# Changes to a minibinder against a Meiothermus nuclease domain protein

The target was the PD-(D/E)XK nuclease domain-containing protein from Meiothermus.

Target sequence: MPPKTGSGKTFENILATALKTSGYGFCRQVRVPGALAGRQHVLDFVVTQPKQVLISVKWQGTSGTTEEKIPFEVIRLSDLIRRGNITAFCQKDQITLSAQKAYIVLAGNGWSLKDWYVKGGLHEFLPGCSNIRILDFYDFMNMVNSRSI

Starting binder sequence: QRRRRRRLSEEEEEEEDEILNELIETIMRLLKKHGVDAAIEYAREQIEELEEELENDEDNDALEDIIEILRMMLFMLQNPGTRRWLRELARQ

Computed backbone of the complex, before any changes:
Amino acid sequence: MPPKTGSGKTFENILATALKTSGYGFCRQVRVPGALAGRQHVLDFVVTQPKQVLISVKWQGTSGTTEEKIPFEVIRLSDLIRRGNITAFCQKDQITLSAQKAYIVLAGNGWSLKDWYVKGGLHEFLPGCSNIRILDFYDFMNMVNSRSI
Amino acid sequence: QRRRRRRLSEEEEEEEDEILNELIETIMRLLKKHGVDAAIEYAREQIEELEEELENDEDNDALEDIIEILRMMLFMLQNPGTRRWLRELARQ
Repeated sequence: MPPKTGSGKTFENILATALKTSGYGFCRQVRVPGALAGRQHVLDFVVTQPKQVLISVKWQGTSGTTEEKIPFEVIRLSDLIRRGNITAFCQKDQITLSAQKAYIVLAGNGWSLKDWYVKGGLHEFLPGCSNIRILDFYDFMNMVNSRSI
Repeated sequence: QRRRRRRLSEEEEEEEDEILNELIETIMRLLKKHGVDAAIEYAREQIEELEEELENDEDNDALEDIIEILRMMLFMLQNPGTRRWLRELARQ
């Protein structure tokens, strides 16, 4: 059962449609029970074909406090990539995560630090997380269209 | 003037979803039946009307969210590659 609908869900539906029409295989709402610090993490998307890619979509409309959560998401995704071979679940189906890169996709106009994130500002402080790329939603969608993710 | 975003109630979230879904469905129908220019014109008209409504209700976070999503859809309608994705969404 999907979570409550809202603006963030709409962006996820658009991305799902883009992935489908561009020919990617993927799962949504992928549960990882034993993620960072033994806690469950839910991935918005896992592309499974042609290659595994982890995707987190974050939406911020006019304002908010979610900008400070981006560094933690980078750490969580980096943990999954570093460990590799992690059990996860696409609905009832068990899958193995072995992705070597991940994207955090920033949607909406409320991100005051978007430019800094997209230009790799955070990664200067987290040098071991280079496999996690932060992108603007429109730029990411263009990459999906060109099949370059 | 700085404005603090408040948390929407469950009733406000349901109303926002219903309004947004109706607007999106209309845009998709127009795109499918009447072409891209009709869909763009409708999206622009709705954004303008909602922005006027927001001027009279500046604390309405739901209106701001709806306008933001409509602006995203307008951008996608104006781009041939992303327009294709909206057509596929409309076929569902």

All structures were predicted, and the binding outcomes were computed from them rather than measured.

## 1. R2K

R2K, in the binder's N-terminal loop, left predicted binding about the same. The change kept a positive charge, and neither version could be placed reliably on the target. The starting design remained the baseline.

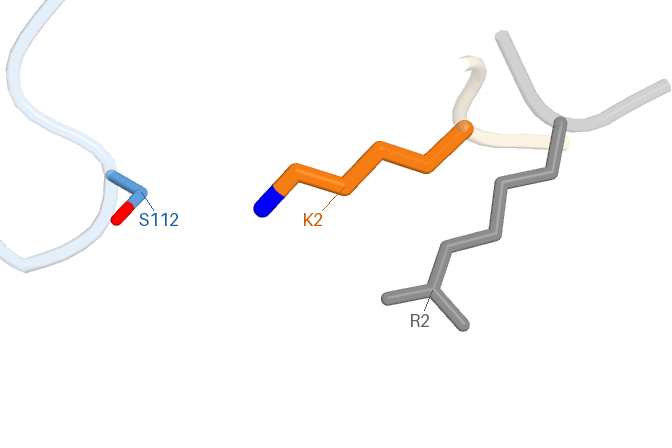
Binder change R2K near target S112, with the old binder overlaid on the new pose, the old side chain in gray, the new in orange and the target in blue. Here and below, any dashes link polar atoms that lie close in one sampled model; the text goes by what most predictions agree on, which may be fewer bonds.

## 2. E68N/G81L

E68N/G81L, in binder helices 3 and 4 respectively, made little difference to predicted affinity and was not kept. Removing a charge and replacing a flexible glycine still gave no dependable binding mode to interpret.

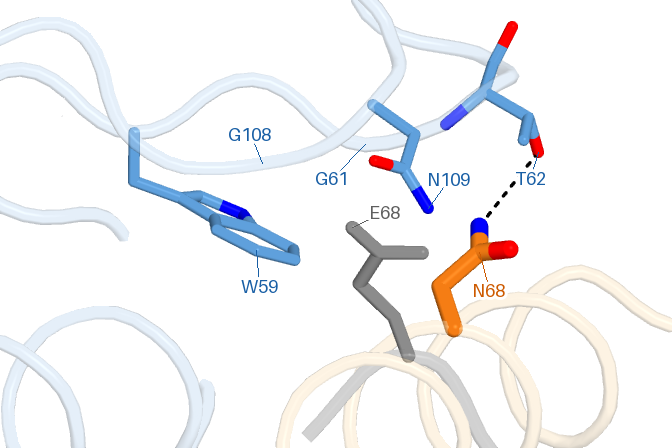
Binder change E68N with target W59, G61, T62, G108 and N109.

## 3. D65N/M72F

With D65N/M72F, both in helix 3, the design was about level with the baseline by the score. An acid became an amide and a flexible side chain became aromatic, but the binder's placement stayed uncertain. Neither change was retained.

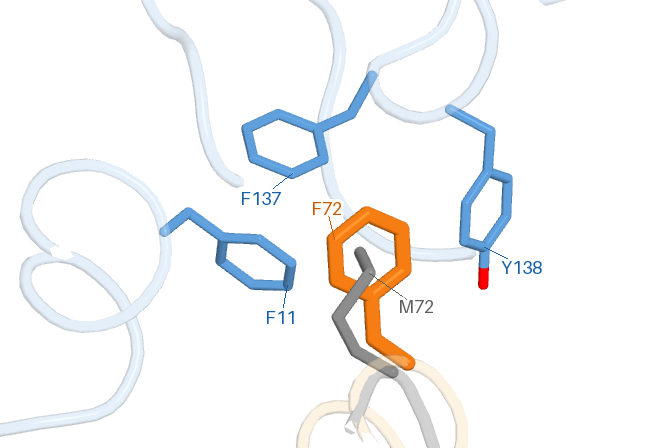
Binder change M72F with target F11, F137 and Y138.

## 4. M72E/L89K

M72E/L89K, in helices 3 and 4, gave a poorer predicted binder and was discarded. Two nonpolar side chains became charged, which may have made them costlier to bury, although there were no trustworthy contacts to support this.

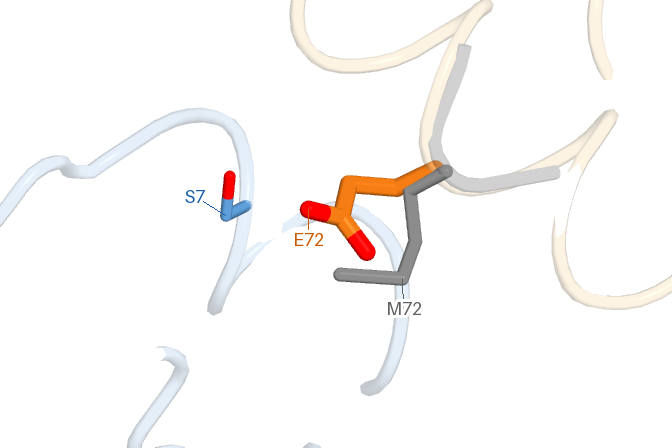
Binder change M72E near target S7, with the old binder overlaid on the new pose.

## 5. E68Y/M72F

Predicted binding was stronger with E68Y/M72F, and this variant became the baseline. Helix 3 now had a defined position on the target. Binder Y68 lay against target F11, W59, G108 and N109 and hydrogen-bonded to the G108 backbone. One turn along, binder F72 met target F11, I14, F137, Y138 and M141.

The two rings plausibly suited this largely aromatic, nonpolar surface, with tyrosine also offering a polar tip to the loop. Neither change was tested alone, though F72 had brought no gain when paired with D65N.

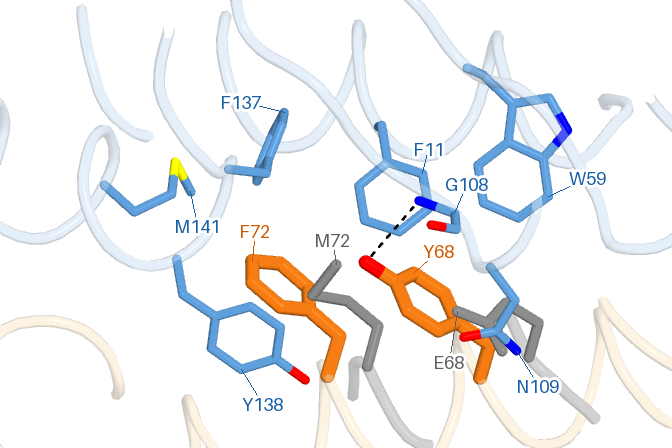
Binder changes E68Y/M72F with target F11, W59, G108, N109, F137, Y138 and M141.

## 6. E64D/M76F

E64D/M76F, both in helix 3, was predicted to bind worse and was dropped. In the baseline, binder E64 hydrogen-bonded to target T62, and binder M76 rested on target I14. The variant no longer docked reliably. A shorter acid may have lost its reach, or a rigid ring may have fitted poorly where methionine could flex.

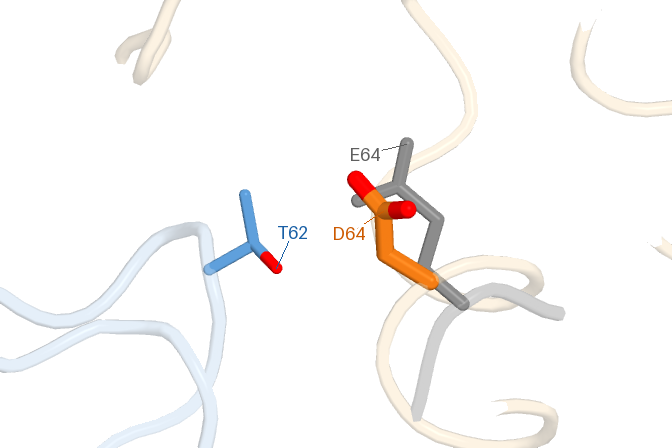
Binder change E64D with target T62.

## 7. Y68D/W85V

Predicted affinity fell with Y68D/W85V, so the baseline stood. Binder D68 hydrogen-bonded to target T62, giving up the tyrosine's contacts with target F11, W59, G108 and N109. In helix 4, binder W85 had touched target A18, T21, M141, V144 and N145 and hydrogen-bonded to S22, whereas V85 met target T17, A18 and M141.

The binder also shifted: its L86 reached target I14, while its D61, E64 and D65 lost interactions with target T62. Removing the ring at 68 may have released an anchor, but this variant could not separate the two changes.

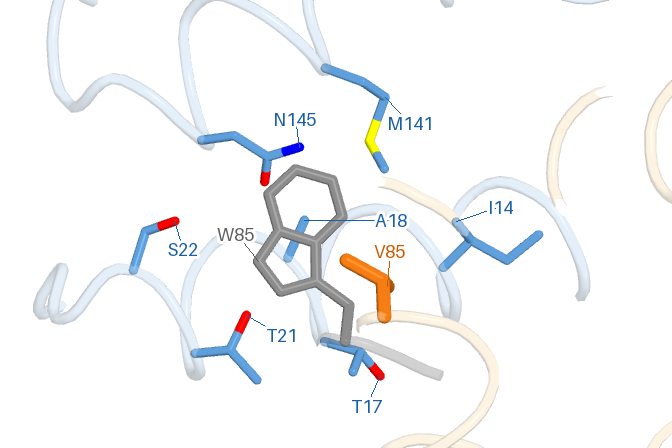
Binder change W85V with target I14, T17, A18, T21, S22, M141 and N145.

## 8. I24M/L89P

I24M/L89P was inferior by the score and was not carried forward. Binder I24, in helix 1, had only grazed target T10, while binder L89, in helix 4, had leaned on target T17. Afterwards no reliable placement was found. Proline lacks the backbone NH that a helix uses for hydrogen bonding, so distortion of helix 4 was a plausible but unconfirmed cause.

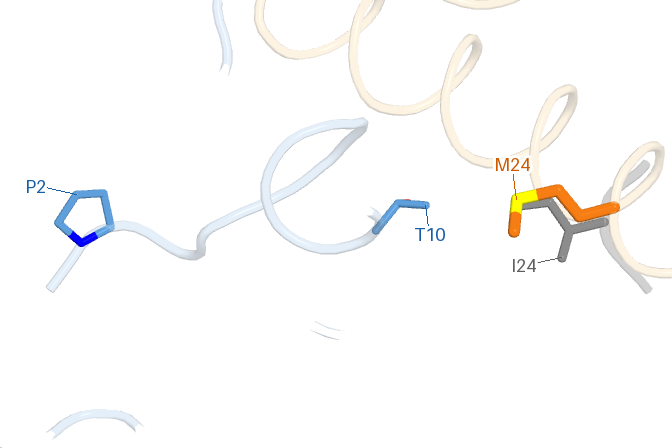
Binder change I24M with target P2 and T10.

## 9. E64R

Reversing a charge in helix 3 with E64R left predicted affinity essentially unchanged. The glutamate's hydrogen bond to target T62 disappeared, and the arginine only brushed target T62 and N109. Neither that bond nor the negative charge appeared essential. The baseline kept E64.

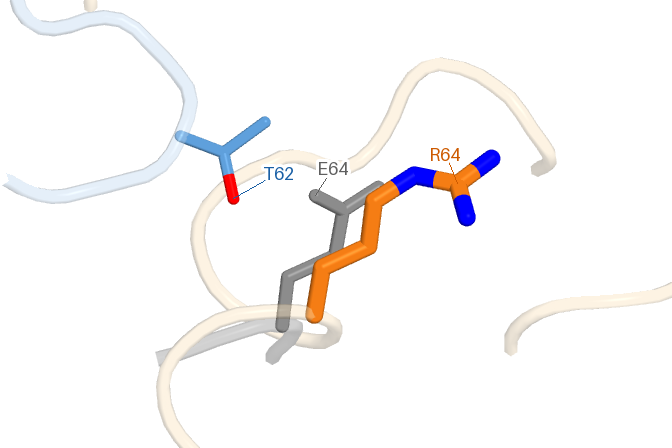
Binder change E64R with target T62.

## 10. I69S

I69S, in helix 3, made predicted binding weaker and was rejected. Isoleucine had packed against target S7 and F11, whereas serine made only marginal contact with these residues and target W59. The small polar side chain probably left a nonpolar space underfilled.

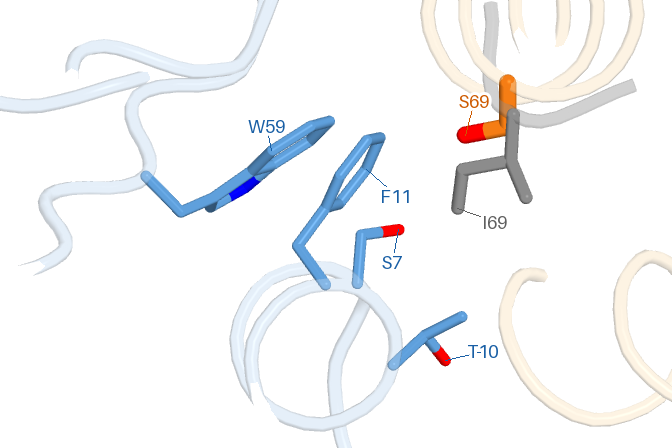
Binder change I69S with target S7, T10, F11 and W59.

## 11. F75W

F75W, in helix 3, produced a better predicted binder and entered the baseline. Phenylalanine had contacted target Y138, and tryptophan kept that contact while extending to target M141 and N142. The larger ring system likely helped by covering more of this target helix.

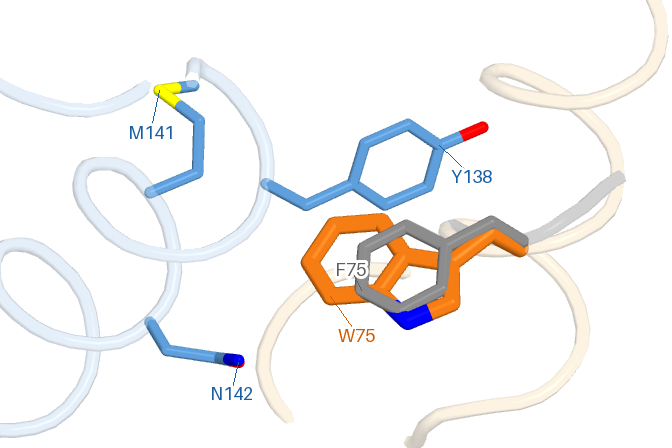
Binder change F75W with target Y138, M141 and N142.

## 12. R2K/W85V

With R2K/W85V, predicted affinity rose sharply, and both changes joined the baseline. Binder position 2 had no persistent target contact before or after. At binder position 85, valine kept the tryptophan's contacts with target A18 and M141, lost T21 and N145, and added T17. Elsewhere, binder E88 gained contact with target T21, binder N21 lost contact with target K4, and a backbone hydrogen bond between binder F72 and target Y138 disappeared.

The compact valine may have let helix 4 settle more favorably against the target. W85V was the likelier contributor, but it was never tested alone, and R2K had been neutral only in a design without a defined binding mode. The result also suggested that the loss in variant 7 arose from Y68D or from that particular combination.

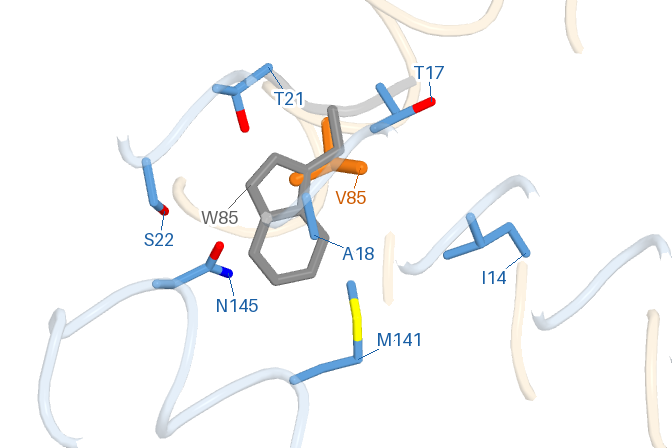
Binder change W85V with target I14, T17, A18, T21, S22, M141 and N145.

## 13. D65N

D65N, in helix 3, was predicted to bind about as well as the baseline and was not adopted. Asparagine preserved the packing against target W59 and the hydrogen bond to the T62 backbone, but lost the other bond to T62 and the contact with target G61. A neutral group of similar shape seemed sufficient beside this loop.

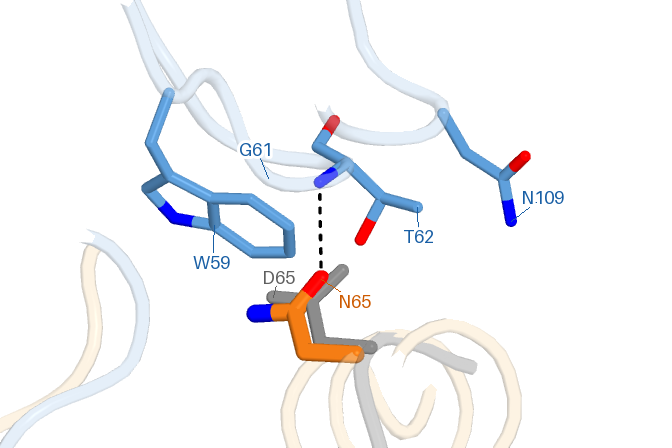
Binder change D65N with target W59, G61, T62 and N109.

## 14. D61E/D65N

Predicted binding held steady with D61E/D65N in helix 3, and the baseline was retained. Binder E61 kept the aspartate's contacts with target T62 and S63 and added hydrogen bonds to S63, including its backbone. Binder N65 behaved as in variant 13. The added bonds brought no evident gain, perhaps because they replaced similar bonds to water.

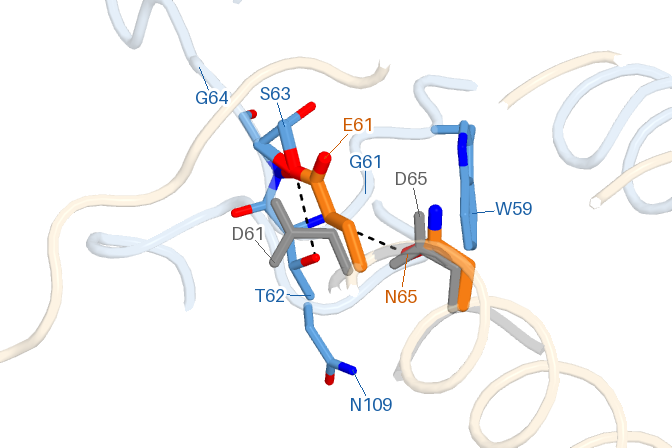
Binder changes D61E/D65N with target W59, G61, T62, S63, G64 and N109.

## 15. E64D

E64D alone was comparable to the baseline by the score and was not kept. The shorter acid still touched target T62 but no longer hydrogen-bonded to it, and binder N21 regained contact with target K4. This tolerance pointed to M76F as the likelier liability in variant 6, although the baselines differed.

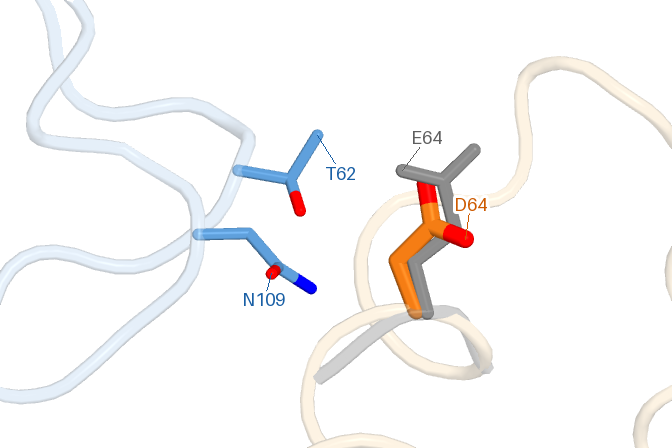
Binder change E64D with target T62 and N109.

## Final design and target preferences

The best design was variant 12, which carried R2K/E68Y/M72F/F75W/W85V relative to the start. It was predicted to bind far better than the starting design, with a confidently modelled interface.

Final binder sequence: QKRRRRRLSEEEEEEEDEILNELIETIMRLLKKHGVDAAIEYAREQIEELEEELENDEDNDALEDIIYILRFMLWMLQNPGTRRVLRELARQ

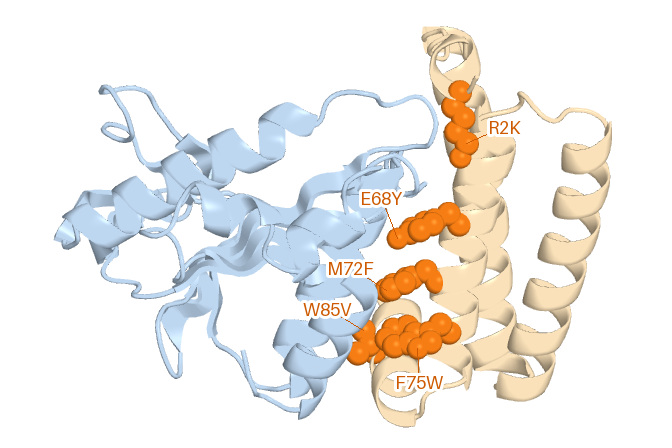
The final complex, with the target in pale blue, the binder in pale orange and side chains that differ from the start as orange spheres.

The predictions favored an aromatic and nonpolar face on binder helix 3. This comprised tyrosine at 68 against target F11, W59 and the G108 backbone, phenylalanine at 72 among target F11, I14, F137 and Y138, and tryptophan at 75 across target Y138, M141 and N142. Binder I69 filled in beside target F11, and binder M76 covered target I14. On helix 4, the favored design had a compact valine at 85 against target T17, A18 and M141, with binder L89 on target T17 and binder E88 forming a salt bridge to target K20.

Binder positions 61, 64 and 65, facing the target loop around T62, accepted other polar side chains without clear gain or loss. The predictions disfavored serine at binder position 69 and, on the less certain evidence of paired changes, acids at 68 or 72, phenylalanine at 76, and proline or lysine at 89.